Scientist: The target is small ribosomal subunit protein uS11 from Chlamydia felis: MVKHQTQKKGVKRKQLKNIPSGVVHVKATFNNTIVSITDPAGNVISWASAGKVGYSGSRKSSAFAATVAAQDAAKNAMNSGLKEVEVCLKGTGAGRESAVRALIAAGLVVSVIRDETPVPHNGCRPRKRRRV

The starting binder is a 79-residue minibinder: NVYDEQLDQAIDTAEEYKDAIENLDVDEEELEDYKEIIKTIMEMVNRIYYYNPDEIDKEYYNKVMAYLSEVLDEIIARQ

Where does it sit?

Colleague: Across the target's strands and neighbouring loops. Binder helix 1 lies against target W47 and V53, while helix 2 runs from target F30 past K27 and I34 to the A41–V44 loop. Every structure and binding outcome here is computed, not measured.

Scientist: Does it bind better with T to I at position 40 and R to E at 47?

Colleague: No, predicted binding is worse. In helix 2, isoleucine trades target K27 for I34, while glutamate loses arginine's contact with target G42. Binder D33 also leaves target F30, hydrogen bonding to T29 and N32 instead.

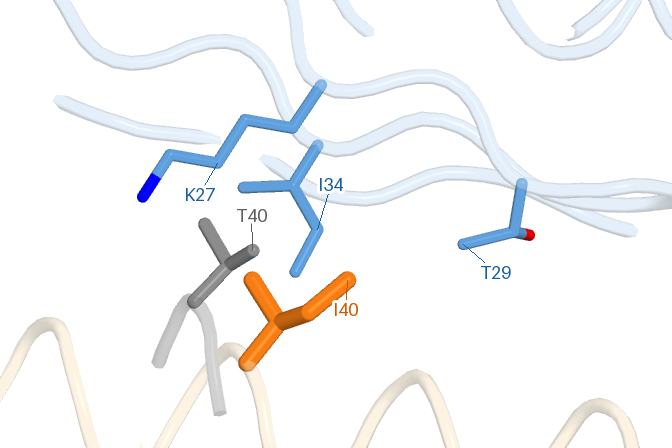
T to I at position 40 near target K27, T29 and I34, with the old side chain gray, the new orange and target residues blue. Each close-up shows one of several predicted models, with close polar atoms joined by dashes; the text follows the consensus of the predictions, so the two can differ.

Scientist: Do Q to K at position 6 and M to Y at 44 retain, exceed or fall short of the running best?

Colleague: They fall far short, with no reliable pose predicted. Both original residues touch target W47, and the glutamine hydrogen bonds to target I45's backbone. Added charge or bulk may disrupt that patch.

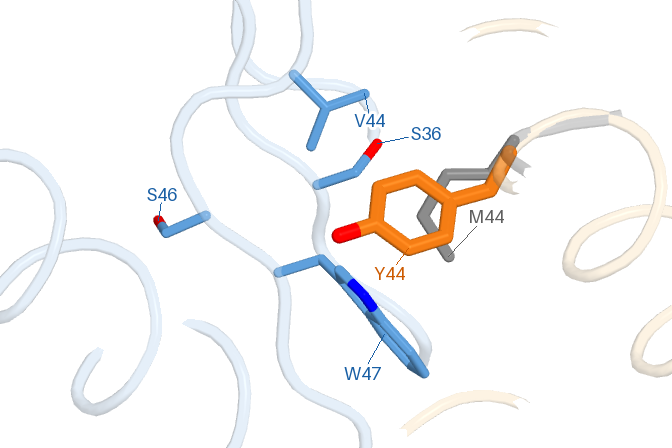
M to Y at position 44, overlaid on the earlier pose, near target S36, V44 and W47.

Scientist: What's the likely effect of I to R at position 48 and Y to F at 51?

Colleague: Likely a large loss, with no trustworthy placement. Arginine puts charge where isoleucine meets the target's hydrophobic V44. Phenylalanine lacks tyrosine's hydroxyl, the probable partner for target A41's backbone. Either could matter.

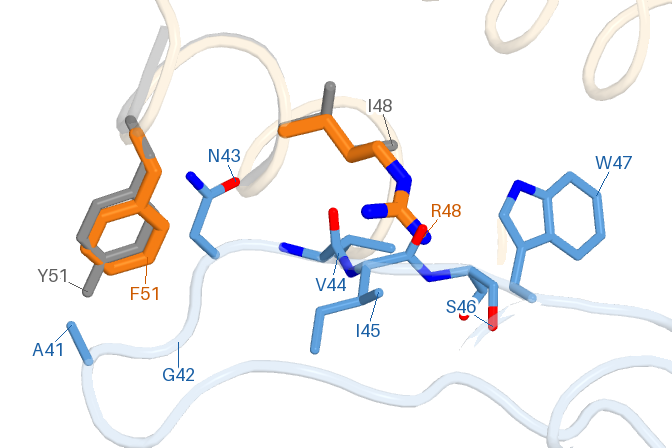
I to R at position 48 and Y to F at 51, overlaid on the earlier pose, beside target A41 through W47.

Scientist: Is Q to I at position 9 with T to D at 40 an upgrade?

Colleague: No, a steep predicted downgrade, without a dependable pose. Isoleucine's side chain cannot replace glutamine's hydrogen bond to target W47's backbone. Aspartate might suit target K27, but could be costly beside hydrophobic I34.

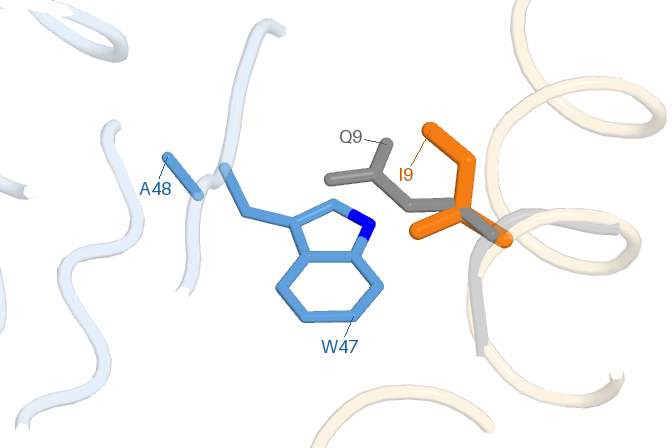
Q to I at position 9 near target W47 and A48.

Scientist: Does it bind better with R to K at position 47 and I to K at 48?

Colleague: No, far worse in the prediction, and its placement is uncertain. The originals touch target G42 and V44. Both candidates with positive charge at position 48 fare badly, suggesting it needs a hydrophobic residue, though neither isolates that change.

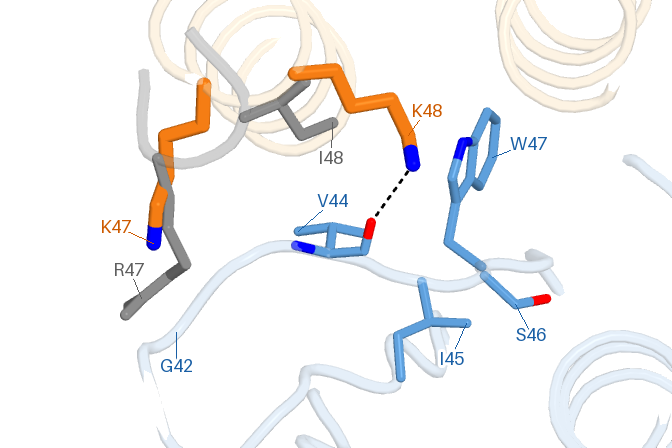
R to K at position 47 and I to K at 48 near target G42, V44 and W47.

Scientist: How do T to E at position 13 and M to I at 44 compare with the running best?

Colleague: They exceed it in predicted binding, and both carry forward. Threonine only grazes the target, whereas the longer glutamate lies against target W47 and hydrogen bonds to S49. Branched isoleucine adds target S36 and V44 to methionine's W47 contact. The pose shifts too, so credit is hard to divide.

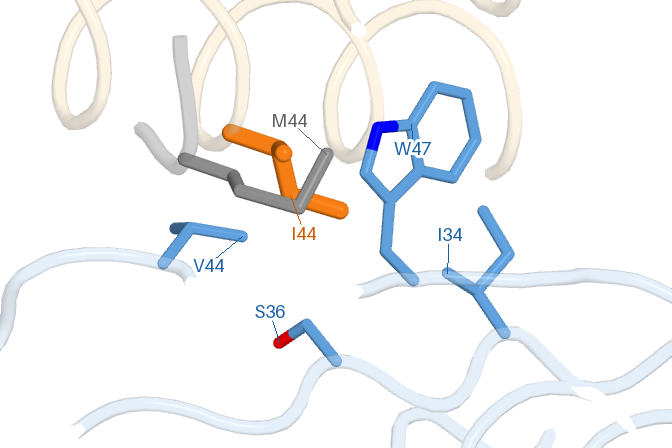
M to I at position 44 among target I34, S36, V44 and W47.

Scientist: What should we expect from Q to D at position 9 and Y to W at 51?

Colleague: Likely no real change. In a shifted pose, aspartate swaps the bond to target W47's backbone for a salt bridge with K52. Tryptophan still covers target A41 through N43 but loses the hydrogen bond. Gains and losses may cancel.

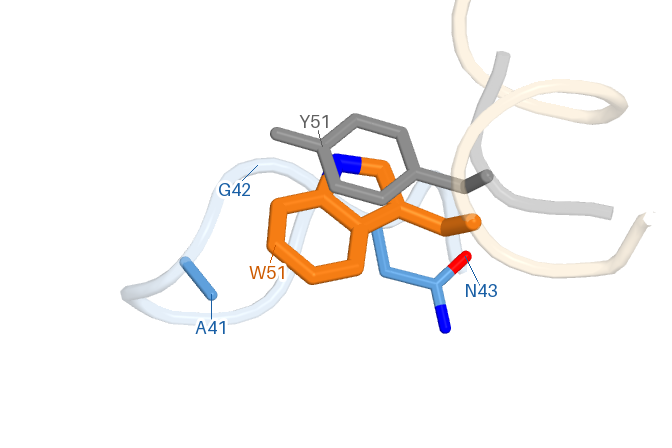
Y to W at position 51 against target A41, G42 and N43.

Scientist: Is E to L at position 16 with N to T at 52 an upgrade?

Colleague: No, a predicted downgrade. Position 16 only brushes target G51 either way. In the loop after helix 2, the shorter threonine loses asparagine's hydrogen bond to target N43, a plausible cause.

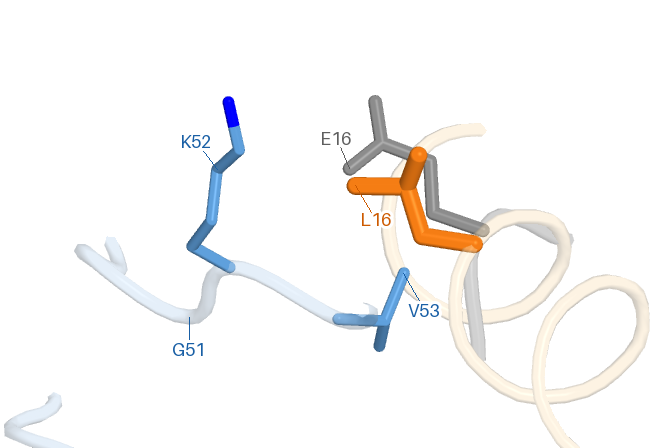
E to L at position 16 near target G51, K52 and V53.

Scientist: Is binding better with E to D at position 13 and T to F at 40?

Colleague: No, it's predicted to be about the same. Phenylalanine adds target H25 to the K27 and I34 contacts. The shorter aspartate keeps target S49 but loses W47, and binder Q9's hydrogen bond goes too.

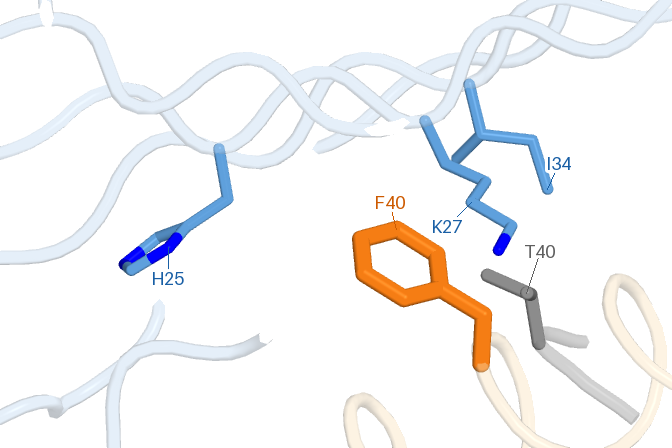
T to F at position 40 near target H25, K27 and I34.

Scientist: Where do E to D at position 16 and I to V at 44 stand against the running best?

Colleague: They retain its predicted binding. Position 16 stays marginal. Valine, one carbon smaller, loses target S36 and V44 but keeps W47, perhaps the contact that matters most there.

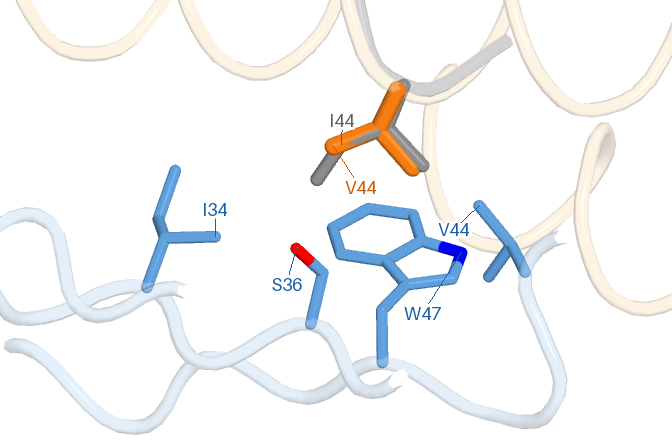
I to V at position 44 near target I34, S36, V44 and W47.

Scientist: What's the likely effect of Q to M at position 6 and D to N at 33?

Colleague: Likely a gain, and both join the running best. The pose shifts, and flexible, nonpolar methionine lies along target I45, S46 and W47, trading the I45 hydrogen bond for one from its own backbone to W47. Asparagine rests on target T29, without aspartate's bonds to T29 and N31. Wider packing may outweigh those losses.

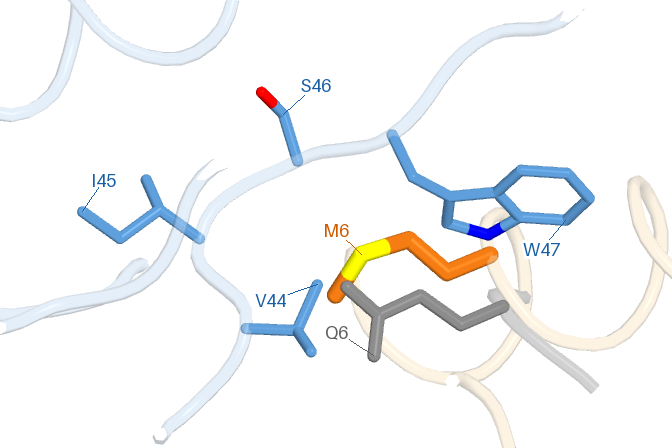
Q to M at position 6 alongside target V44 through W47.

Scientist: Is Y to Q at position 17 with I to F at 37 an upgrade?

Colleague: No, a modelled downgrade. Tyrosine covers target V53 and hydrogen bonds to N32, and glutamine does neither. Phenylalanine keeps target I34 but exchanges T29 for N32 and S49, so its bulk may also fit less well.

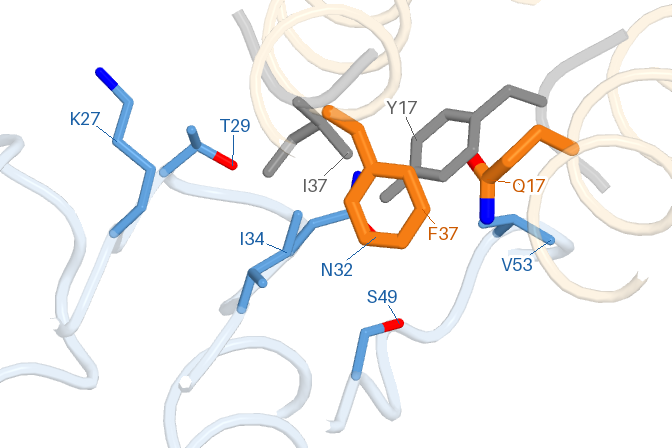
Y to Q at position 17 and I to F at 37 near target T29, N32, I34 and V53.

Scientist: Does it bind better with E to K at position 13, E to D at 16 and Y to T at 51?

Colleague: No, the prediction is worse. Lysine touches target S49 but loses the hydrogen bond and W47, and aspartate pulls back from target V53. Small threonine abandons target A41 and G42 and bonds to N43, while binder N52 loses its own bond there.

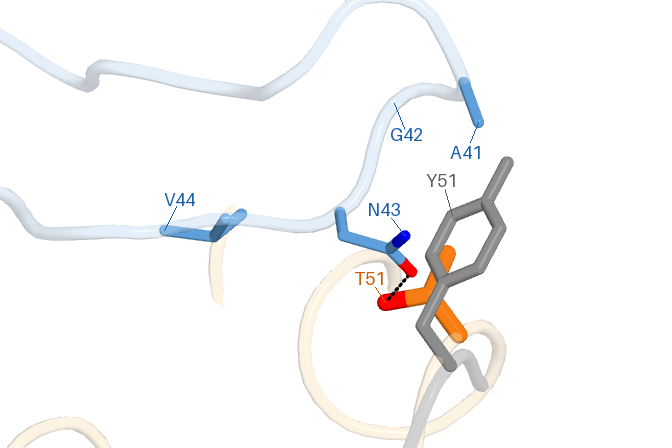
Y to T at position 51 near target A41 through V44.

Scientist: How do A to D at position 10, A to Y at 20 and E to A at 55 measure up?

Colleague: They fall far short of the running best, with no credible pose predicted. The helix 1 alanines sit against target W47 and V53, where charge or bulk may not fit. The loop glutamate's contact with target R13 is also at stake.

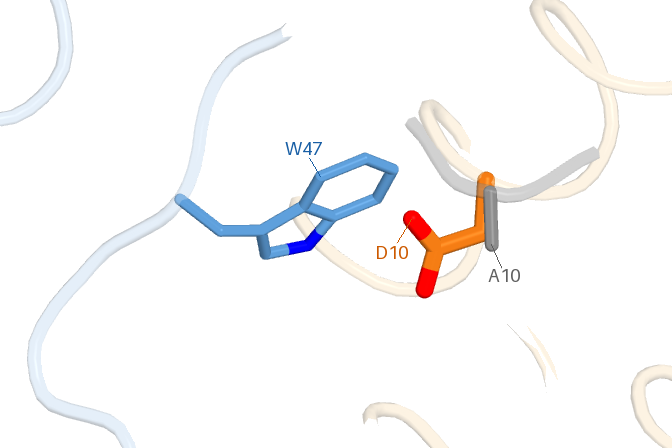
A to D at position 10, overlaid on the earlier pose, beside target W47.

Scientist: What's the likely effect of E to R at position 29 and N to D at 33?

Colleague: Likely no real change. Arginine skims target F30, where glutamate makes no lasting contact. Aspartate hydrogen bonds to target T29 and the F30 and N31 backbone. The cost of stripping water from its charge may offset those bonds.

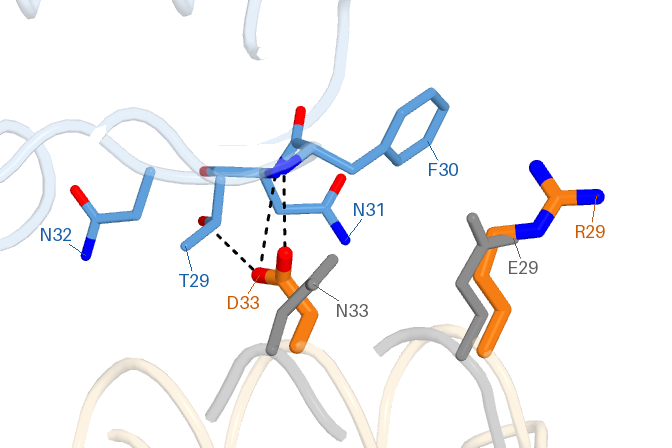
E to R at position 29 and N to D at 33 beside target T29 through N32.

Scientist: Is N to S at position 1, with E to R at 29 and K to E at 39, an upgrade?

Colleague: Yes, a predicted upgrade, and all three stay. Arginine now rests on target F30, a ring that suits its flat, charged tip, and binder E36 gains contact with target K27. Neither S1 nor E39 on the binder holds a target contact, so contacts don't explain their contribution.

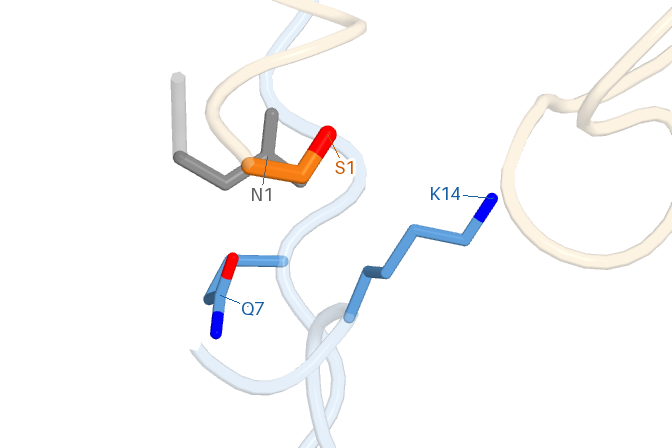
N to S at position 1 near target Q7 and K14.

Scientist: Which design is best overall?

Colleague: That last candidate, predicted to bind far better than the start, with a confidently modelled interface: SVYDEMLDQAIDEAEEYKDAIENLDVDERELENYKEIIETIMEIVNRIYYYNPDEIDKEYYNKVMAYLSEVLDEIIARQ

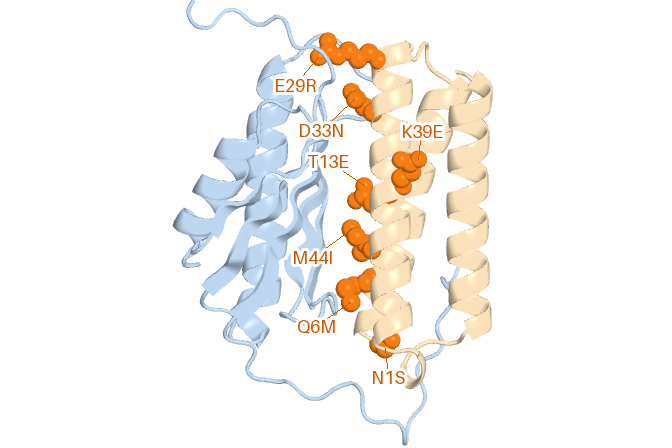
The final complex, target pale blue and binder pale orange, with side chains that differ from the start as orange spheres.

Scientist: So what does this target want?

Colleague: The predictions favor surrounding target W47 with binder M6, Q9, A10, E13, I41 and I44, mixing nonpolar packing with hydrogen bonds to W47's backbone and S49. They favor hydrophobic residues at binder positions 37 and 48, against target I34 and V44, and aromatics at 17 and 51, against target V53 and the A41 loop. At the edges, binder E36 pairs with target K27, R29 covers F30, and N52 bonds to N43.

They disfavor positive charge at position 48, charge or bulk replacing the alanines at 10 and 20, tyrosine at 44, and smaller polar residues at 17 and 51. Every candidate combines changes, so each single-position preference is an inference.